The target is a cupin type-2 domain-containing protein from Actinomycetota.

Target sequence: MQSWNLSEIQTPGGSRSPVVLRSDPGARAVLIVLEPGQALGDHQVKEGALVSVVDGAVRVESGGETIEGTAGCFFSFEADERRSIKSESGARLLMVFSPWPGEGHYRGERPSP

Starting minibinder: MRYSPNLTDEQLKQFVRELLEENAPEGSTFTDKDVENGARIIKQQGGTDDVLQLIVDVAFNQI

Predicted starting complex, target first:
Amino acid sequence: MQSWNLSEIQTPGGSRSPVVLRSDPGARAVLIVLEPGQALGDHQVKEGALVSVVDGAVRVESGGETIEGTAGCFFSFEADERRSIKSESGARLLMVFSPWPGEGHYRGERPSP
Amino acid sequence: MRYSPNLTDEQLKQFVRELLEENAPEGSTFTDKDVENGARIIKQQGGTDDVLQLIVDVAFNQI
Repeated sequence: MQSWNLSEIQTPGGSRSPVVLRSDPGARAVLIVLEPGQALGDHQVKEGALVSVVDGAVRVESGGETIEGTAGCFFSFEADERRSIKSESGARLLMVFSPWPGEGHYRGERPSP
Repeated sequence: MRYSPNLTDEQLKQFVRELLEENAPEGSTFTDKDVENGARIIKQQGGTDDVLQLIVDVAFNQI
């Protein structure tokens, strides 16, 4: 069993500070911190995505809809669903992608050392 | 260039630059800030496959 306190995880700082929590066949879990004014601009991924606001506030846009959310908000995106996530005040987000990786996520070979 | 925990800061930045160049989606670009961010992530979390995949995905907004 692995466990984390999502509110206490240290991030590297700087642009969209990510931490990999888990990455297995079937699912990837990532904590990402948006500093004030940072965003994940309009994009899509090959996986279904579940996004929890752990702390702070976001504005989420998808398919012409806009939803603002704070801690406790939870978003579900389908594979290839375009969205953007912006935080003017900063936010801490848990993201879970499944299945991992989705077909076509990488252009060629997966990145490795 | 291959990752090693013994790289200098400048060598680590060069490694990240090559990683992003090799994995850039068609028509995509990245900045020196993306390279610096990737190096910082590796110093904090190590240079494992999962971390390198995360660096690429963050730089190219695939997350």

All structures here are computer models, and the binding effects estimated from them have not been tested by experiment.

The first variant changes the binder's Phe15 to Leu, Val56 to Leu and Ile63 to Thr, and is predicted to be very harmful. No reliable binding pose emerges. Originally, Phe15 grazes target Pro113, Val56 rests on target Pro111, and Ile63 nestles against target Val30, Leu40 and Phe97. Small, polar threonine probably suits that hydrophobic patch poorly, though any of the substitutions could be responsible.

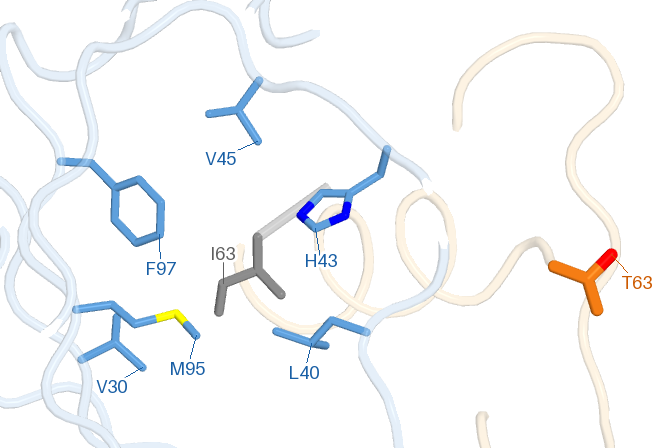
Ile63 to Thr, overlaid on the earlier pose near target Val30, Leu40 and Phe97, with the old side chain gray, the new one orange and target residues blue. These views use one predicted model apiece and draw its polar contacts as dashes; the discussion ignores those that don't recur across predictions.

Asn23 to Gln, Ala24 to Leu and Gln45 to Arg together are expected to reduce affinity sharply. In the starting design, Asn23 touches target Pro111, the backbone of Ala24 hydrogen-bonds to target Arg107, and Gln45 bonds to the target backbone at Pro18 and Val20. All three replacements are larger, so crowding is plausible, but the modeled complex is too uncertain to show it.

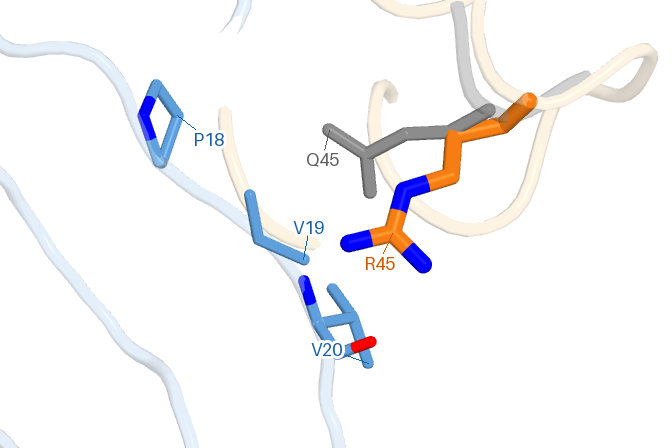
Gln45 to Arg, overlaid on the earlier pose beside target Pro18, Val19 and Val20.

For Asp50 to Ala, the predicted effect is negative. This third-helix aspartate lies against target Val20 and Ser23, and without it the binder has no dependable placement. Alanine may be too short to maintain those contacts, or the charge may matter.

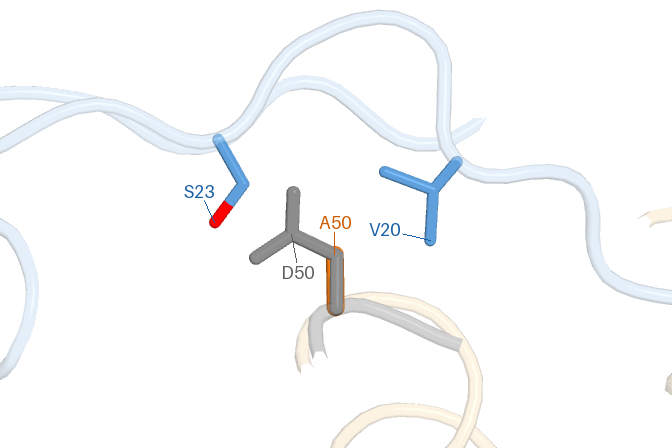
Asp50 to Ala, overlaid on the earlier pose by target Val20 and Ser23.

Combining Tyr3 to Trp, Leu54 to Asn and Val56 to Ala is predicted to be strongly deleterious. Tyr3 is peripheral, but Leu54 covers target Pro18, Val19, Val20 and Val30, a nonpolar strand surface that offers an amide little. Alanine also has less to offer target Pro111 than Val56 does. Lost hydrophobic packing could explain why no convincing pose remains.

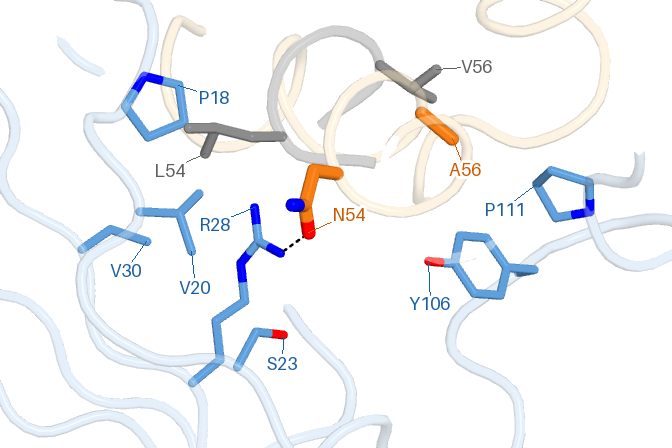
Leu54 to Asn and Val56 to Ala, with target Pro18, Val20, Val30 and Pro111.

Gln62 to Arg, in the binder's terminal loop, is predicted to be neutral. Glutamine only brushes target Val45 and His105, whereas arginine lies against target Tyr106. The new contact apparently adds little, and the starting design remains the running best.

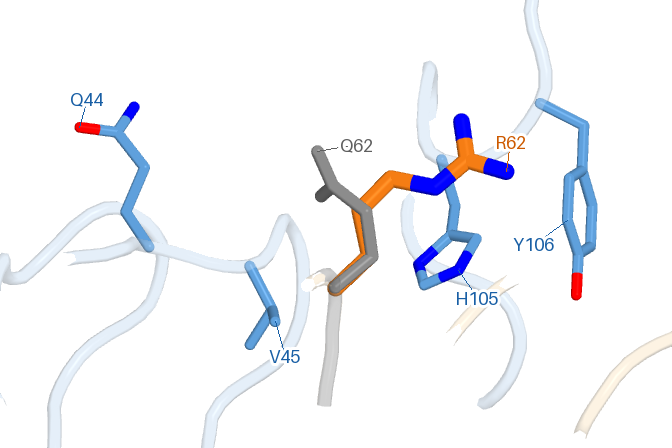
Gln62 to Arg near target Val45, His105 and Tyr106.

Next come Asn23 to His, Ala59 to Leu and Ile63 to Asp, which are expected to hurt badly. Asn23 contacts target Pro111, while Ala59 has no lasting partner. Replacing Ile63 would bring a charge to the hydrophobic patch around target Phe97, and shedding water from a carboxylate is costly. That is only a suspect, since the variant's placement is unresolved.

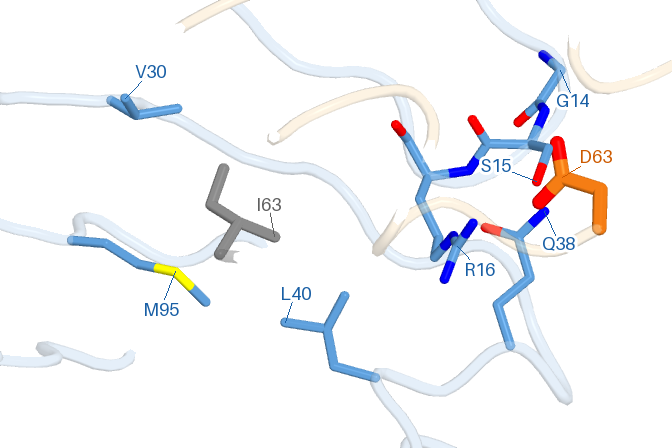
Ile63 to Asp, overlaid on the earlier pose near target Val30, Leu40 and Met95.

With Arg40 to Tyr, Gln53 to Val and Leu54 to Trp, the predicted effect is strongly negative. Arg40 originally leans on target Pro12, and Gln53 hydrogen-bonds to target Arg110 and the backbone of Pro111. Valine's side chain cannot make those bonds, and tryptophan may overfill the space Leu54 occupies. There is no trustworthy pose to distinguish these possibilities.

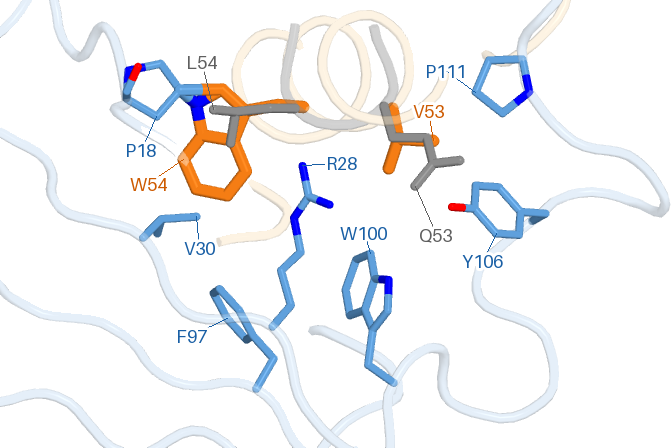
Leu54 to Trp and Gln53 to Val, with target Pro18, Val30, Tyr106 and Pro111.

Gln44 to Leu, in the second helix, is expected to enhance affinity greatly. Leucine keeps glutamine's packing on target Thr11 and Pro12 but gives up its hydrogen bond to the backbone of target Gln10. Binder Gln45 also loses its bond to target Pro18. The contacts alone do not explain the gain, but leucine may bury the proline ring more favorably and stabilize the helix. Exposed hydrogen bonds often contribute little because water can replace them. This variant becomes the running best.

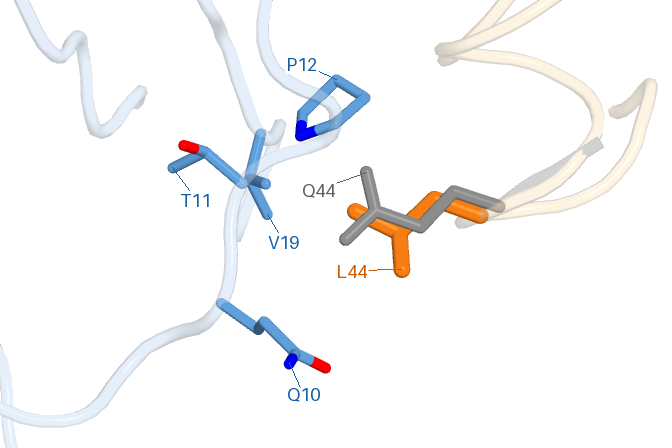
Gln44 to Leu beside target Gln10, Thr11 and Pro12.

On that background, Asp57 to Glu is predicted to be harmful. This third-helix residue keeps its salt bridge to target Arg28 and hydrogen bond to His105, but loses its bond to Tyr106 and its packing on both rings. Binder Asp49 and Leu52 also lose contacts with the target's tail, though new ones appear elsewhere. Since the charge is unchanged, the extra methylene probably spoils the geometry.

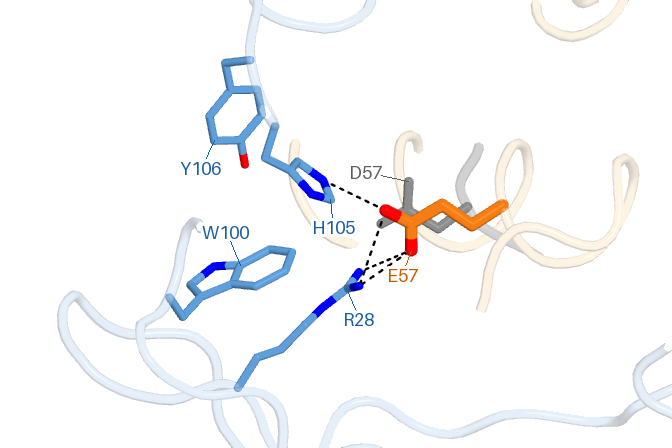
Asp57 to Glu among target Arg28, His105 and Tyr106.

Ala59 to Trp is expected to hurt considerably. Alanine scarcely reaches target Arg16, while tryptophan settles on target Pro18. Some other contacts form, but binder Val58 loses its backbone hydrogen bond to target Arg16, Ile63 leaves target Val30, and Leu52 leaves target Ser112. A bulky residue here seems to gain contact by displacing its neighbors.

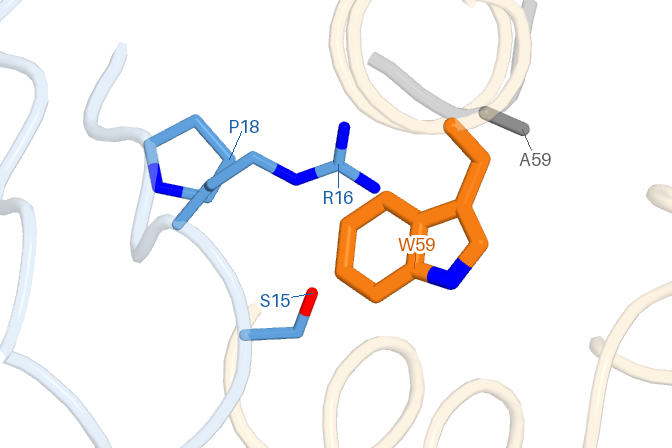
Ala59 to Trp near target Ser15, Arg16 and Pro18.

Changing Gln45 to Met, Leu54 to Tyr and Gln62 to Ser is predicted to be highly deleterious, and the binder finds no clear position. Gln62 has little contact to lose. Methionine, however, cannot reproduce Gln45's hydrogen bond to the backbone of target Val20, and tyrosine's rigid ring may fit the neighboring strand surface less well than leucine.

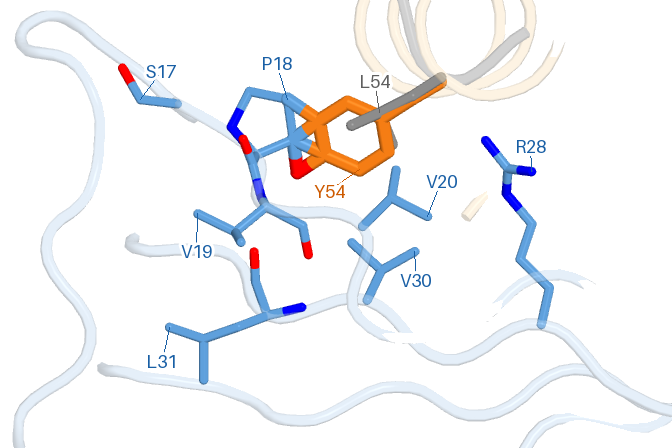
Leu54 to Tyr by target Pro18, Val19, Val20 and Val30.

Leu44 to Pro, Gln53 to Met and Gln62 to Met are together expected to reduce affinity substantially. Pro44 keeps target Pro12 but loses Thr11, and proline tends to disrupt helices. Met53 packs on target Trp100 and Tyr106, abandoning glutamine's contacts with Arg110 and Pro111. Met62 gains packing on target His105 and Tyr106, while binder Leu52 releases the target's tail. The added aromatic contacts apparently cannot offset the losses.

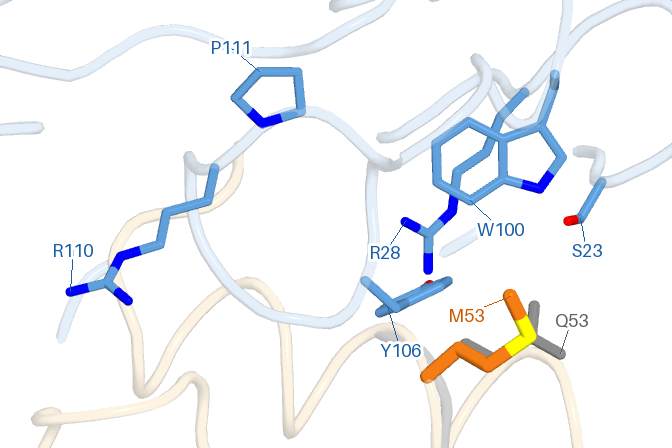
Gln53 to Met near target Trp100, Tyr106, Arg110 and Pro111.

A variant with Asn37 to Asp, Val58 to Ile and Gln62 to Arg is predicted to be beneficial. Where Asn37 skims target Gly14 and Ser15, aspartate hydrogen-bonds to the Ser15 backbone. Ile58 keeps valine's backbone bond to target Arg16 and its packing on Pro18, perhaps filling the space better. Arg62 again meets target Tyr106, and Leu44 adds contact with target Gln10. Arg62 alone was predicted to be neutral earlier, which points toward the other two without separating them. All three carry forward in the new running best.

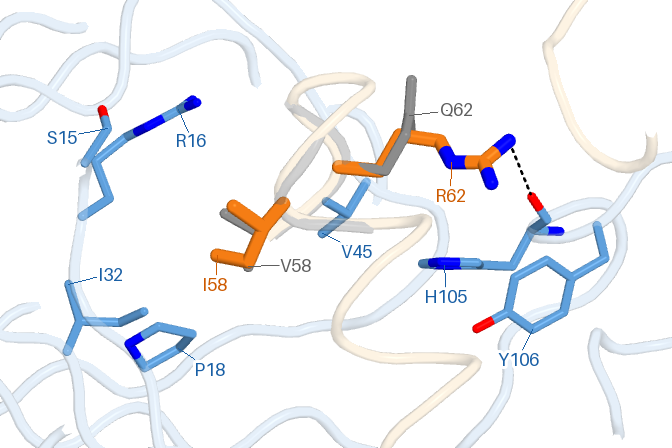
Val58 to Ile and Gln62 to Arg, with target Arg16, Pro18, His105 and Tyr106.

Asp57 to Glu is now tried in this setting, and the predicted effect is negative. As before, the links to target Arg28 and His105 survive, but the Tyr106 hydrogen bond and the ring packing disappear. Binder Leu54 also loses target Val19, despite gains elsewhere. The repeat strengthens the inference that this site needs aspartate's shorter reach.

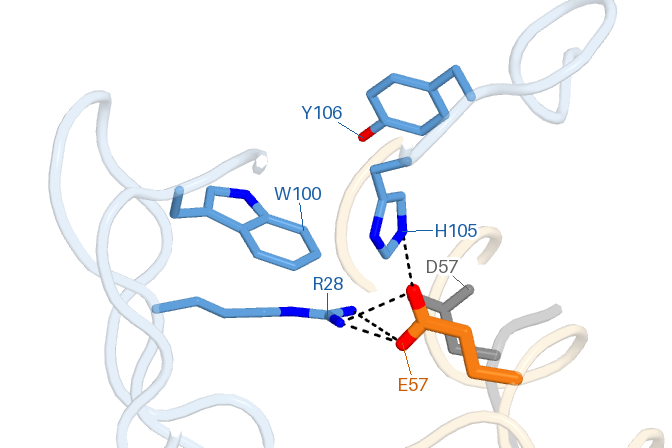
Asp57 to Glu in the updated design, with target Arg28, His105 and Tyr106.

Gln45 to Arg, Leu54 to Arg and Asn61 to Met are predicted to be severely harmful, with no credible pose. Arginine at position 54 would put a positive charge on a nonpolar surface near target Arg28. The other substitutions endanger the hydrogen bonds from Gln45 and Asn61 to the target backbone at Val20 and Gly41, respectively.

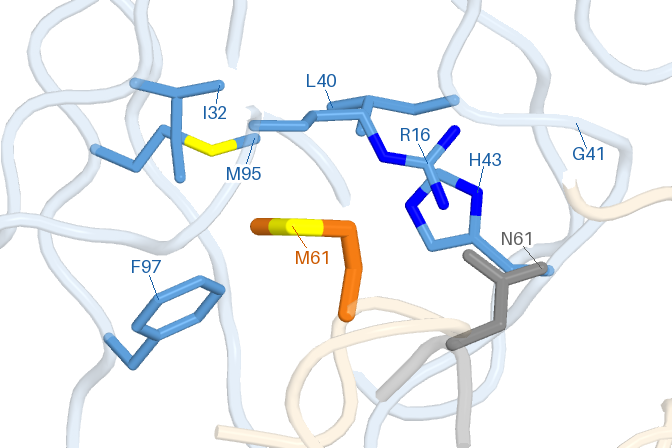
Asn61 to Met near target Leu40, Gly41 and His43.

Tyr3 to Ala, Arg40 to Tyr and Asp50 to Ser are expected to hurt greatly, and the binding mode again becomes uncertain. Tyr3 hardly meets the target, though it might support the binder's fold. Arg40 lies along target Pro12 and Gly13, where a stiff ring may fit poorly. Serine, like alanine earlier, shortens and neutralizes the residue facing target Val20 and Ser23.

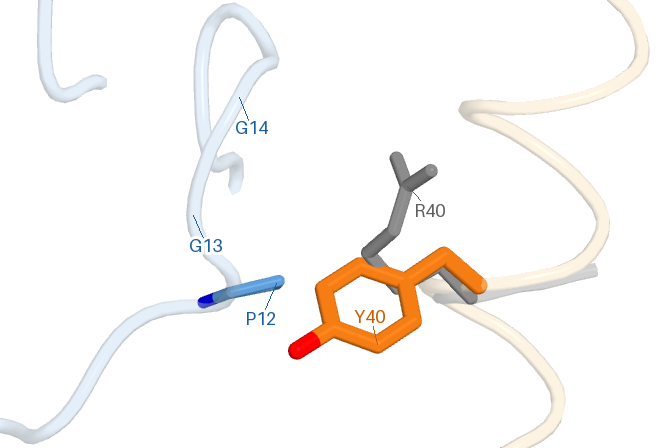
Arg40 to Tyr beside target Pro12, Gly13 and Gly14.

The best design overall carries Asn37 to Asp, Gln44 to Leu, Val58 to Ile and Gln62 to Arg. It has a confidently modeled interface and is predicted to bind far better than the starting design.

Final sequence: MRYSPNLTDEQLKQFVRELLEENAPEGSTFTDKDVEDGARIIKLQGGTDDVLQLIVDIAFNRI

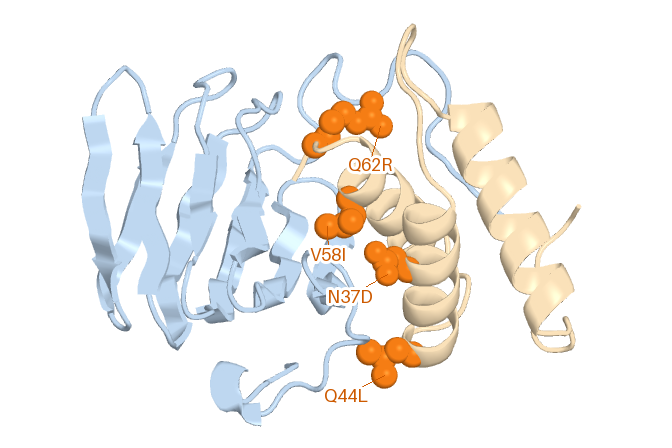
The final complex, with the target pale blue, the binder pale orange and the side chains that differ from the start as orange spheres.

For this target, the predictions favor medium-sized aliphatic side chains on the nonpolar surfaces: binder Leu44 on target Pro12, Leu54 on Pro18, Val20 and Val30, Ile58 on Pro18, and Ile63 on Val30, Leu40 and Phe97. Around them, they favor precisely sized polar residues: binder Asp57 among target Arg28, His105 and Tyr106, and Asp50 by target Ser23. Binder Asp37, Gln45 and Asn61 bond to the target backbone, while Gln53 and Val56 hold target Pro111. Single substitutions support the choices at positions 44, 50 and 57, whereas the rest depend on combined changes and modeled contacts. Position 62 accepts glutamine or arginine.

The predictions argue against lengthening Asp57, trimming Asp50 or placing a large ring at position 59. More tentatively, they disfavor polar or aromatic replacements for Leu54, polar replacements for Ile63, and proline at position 44.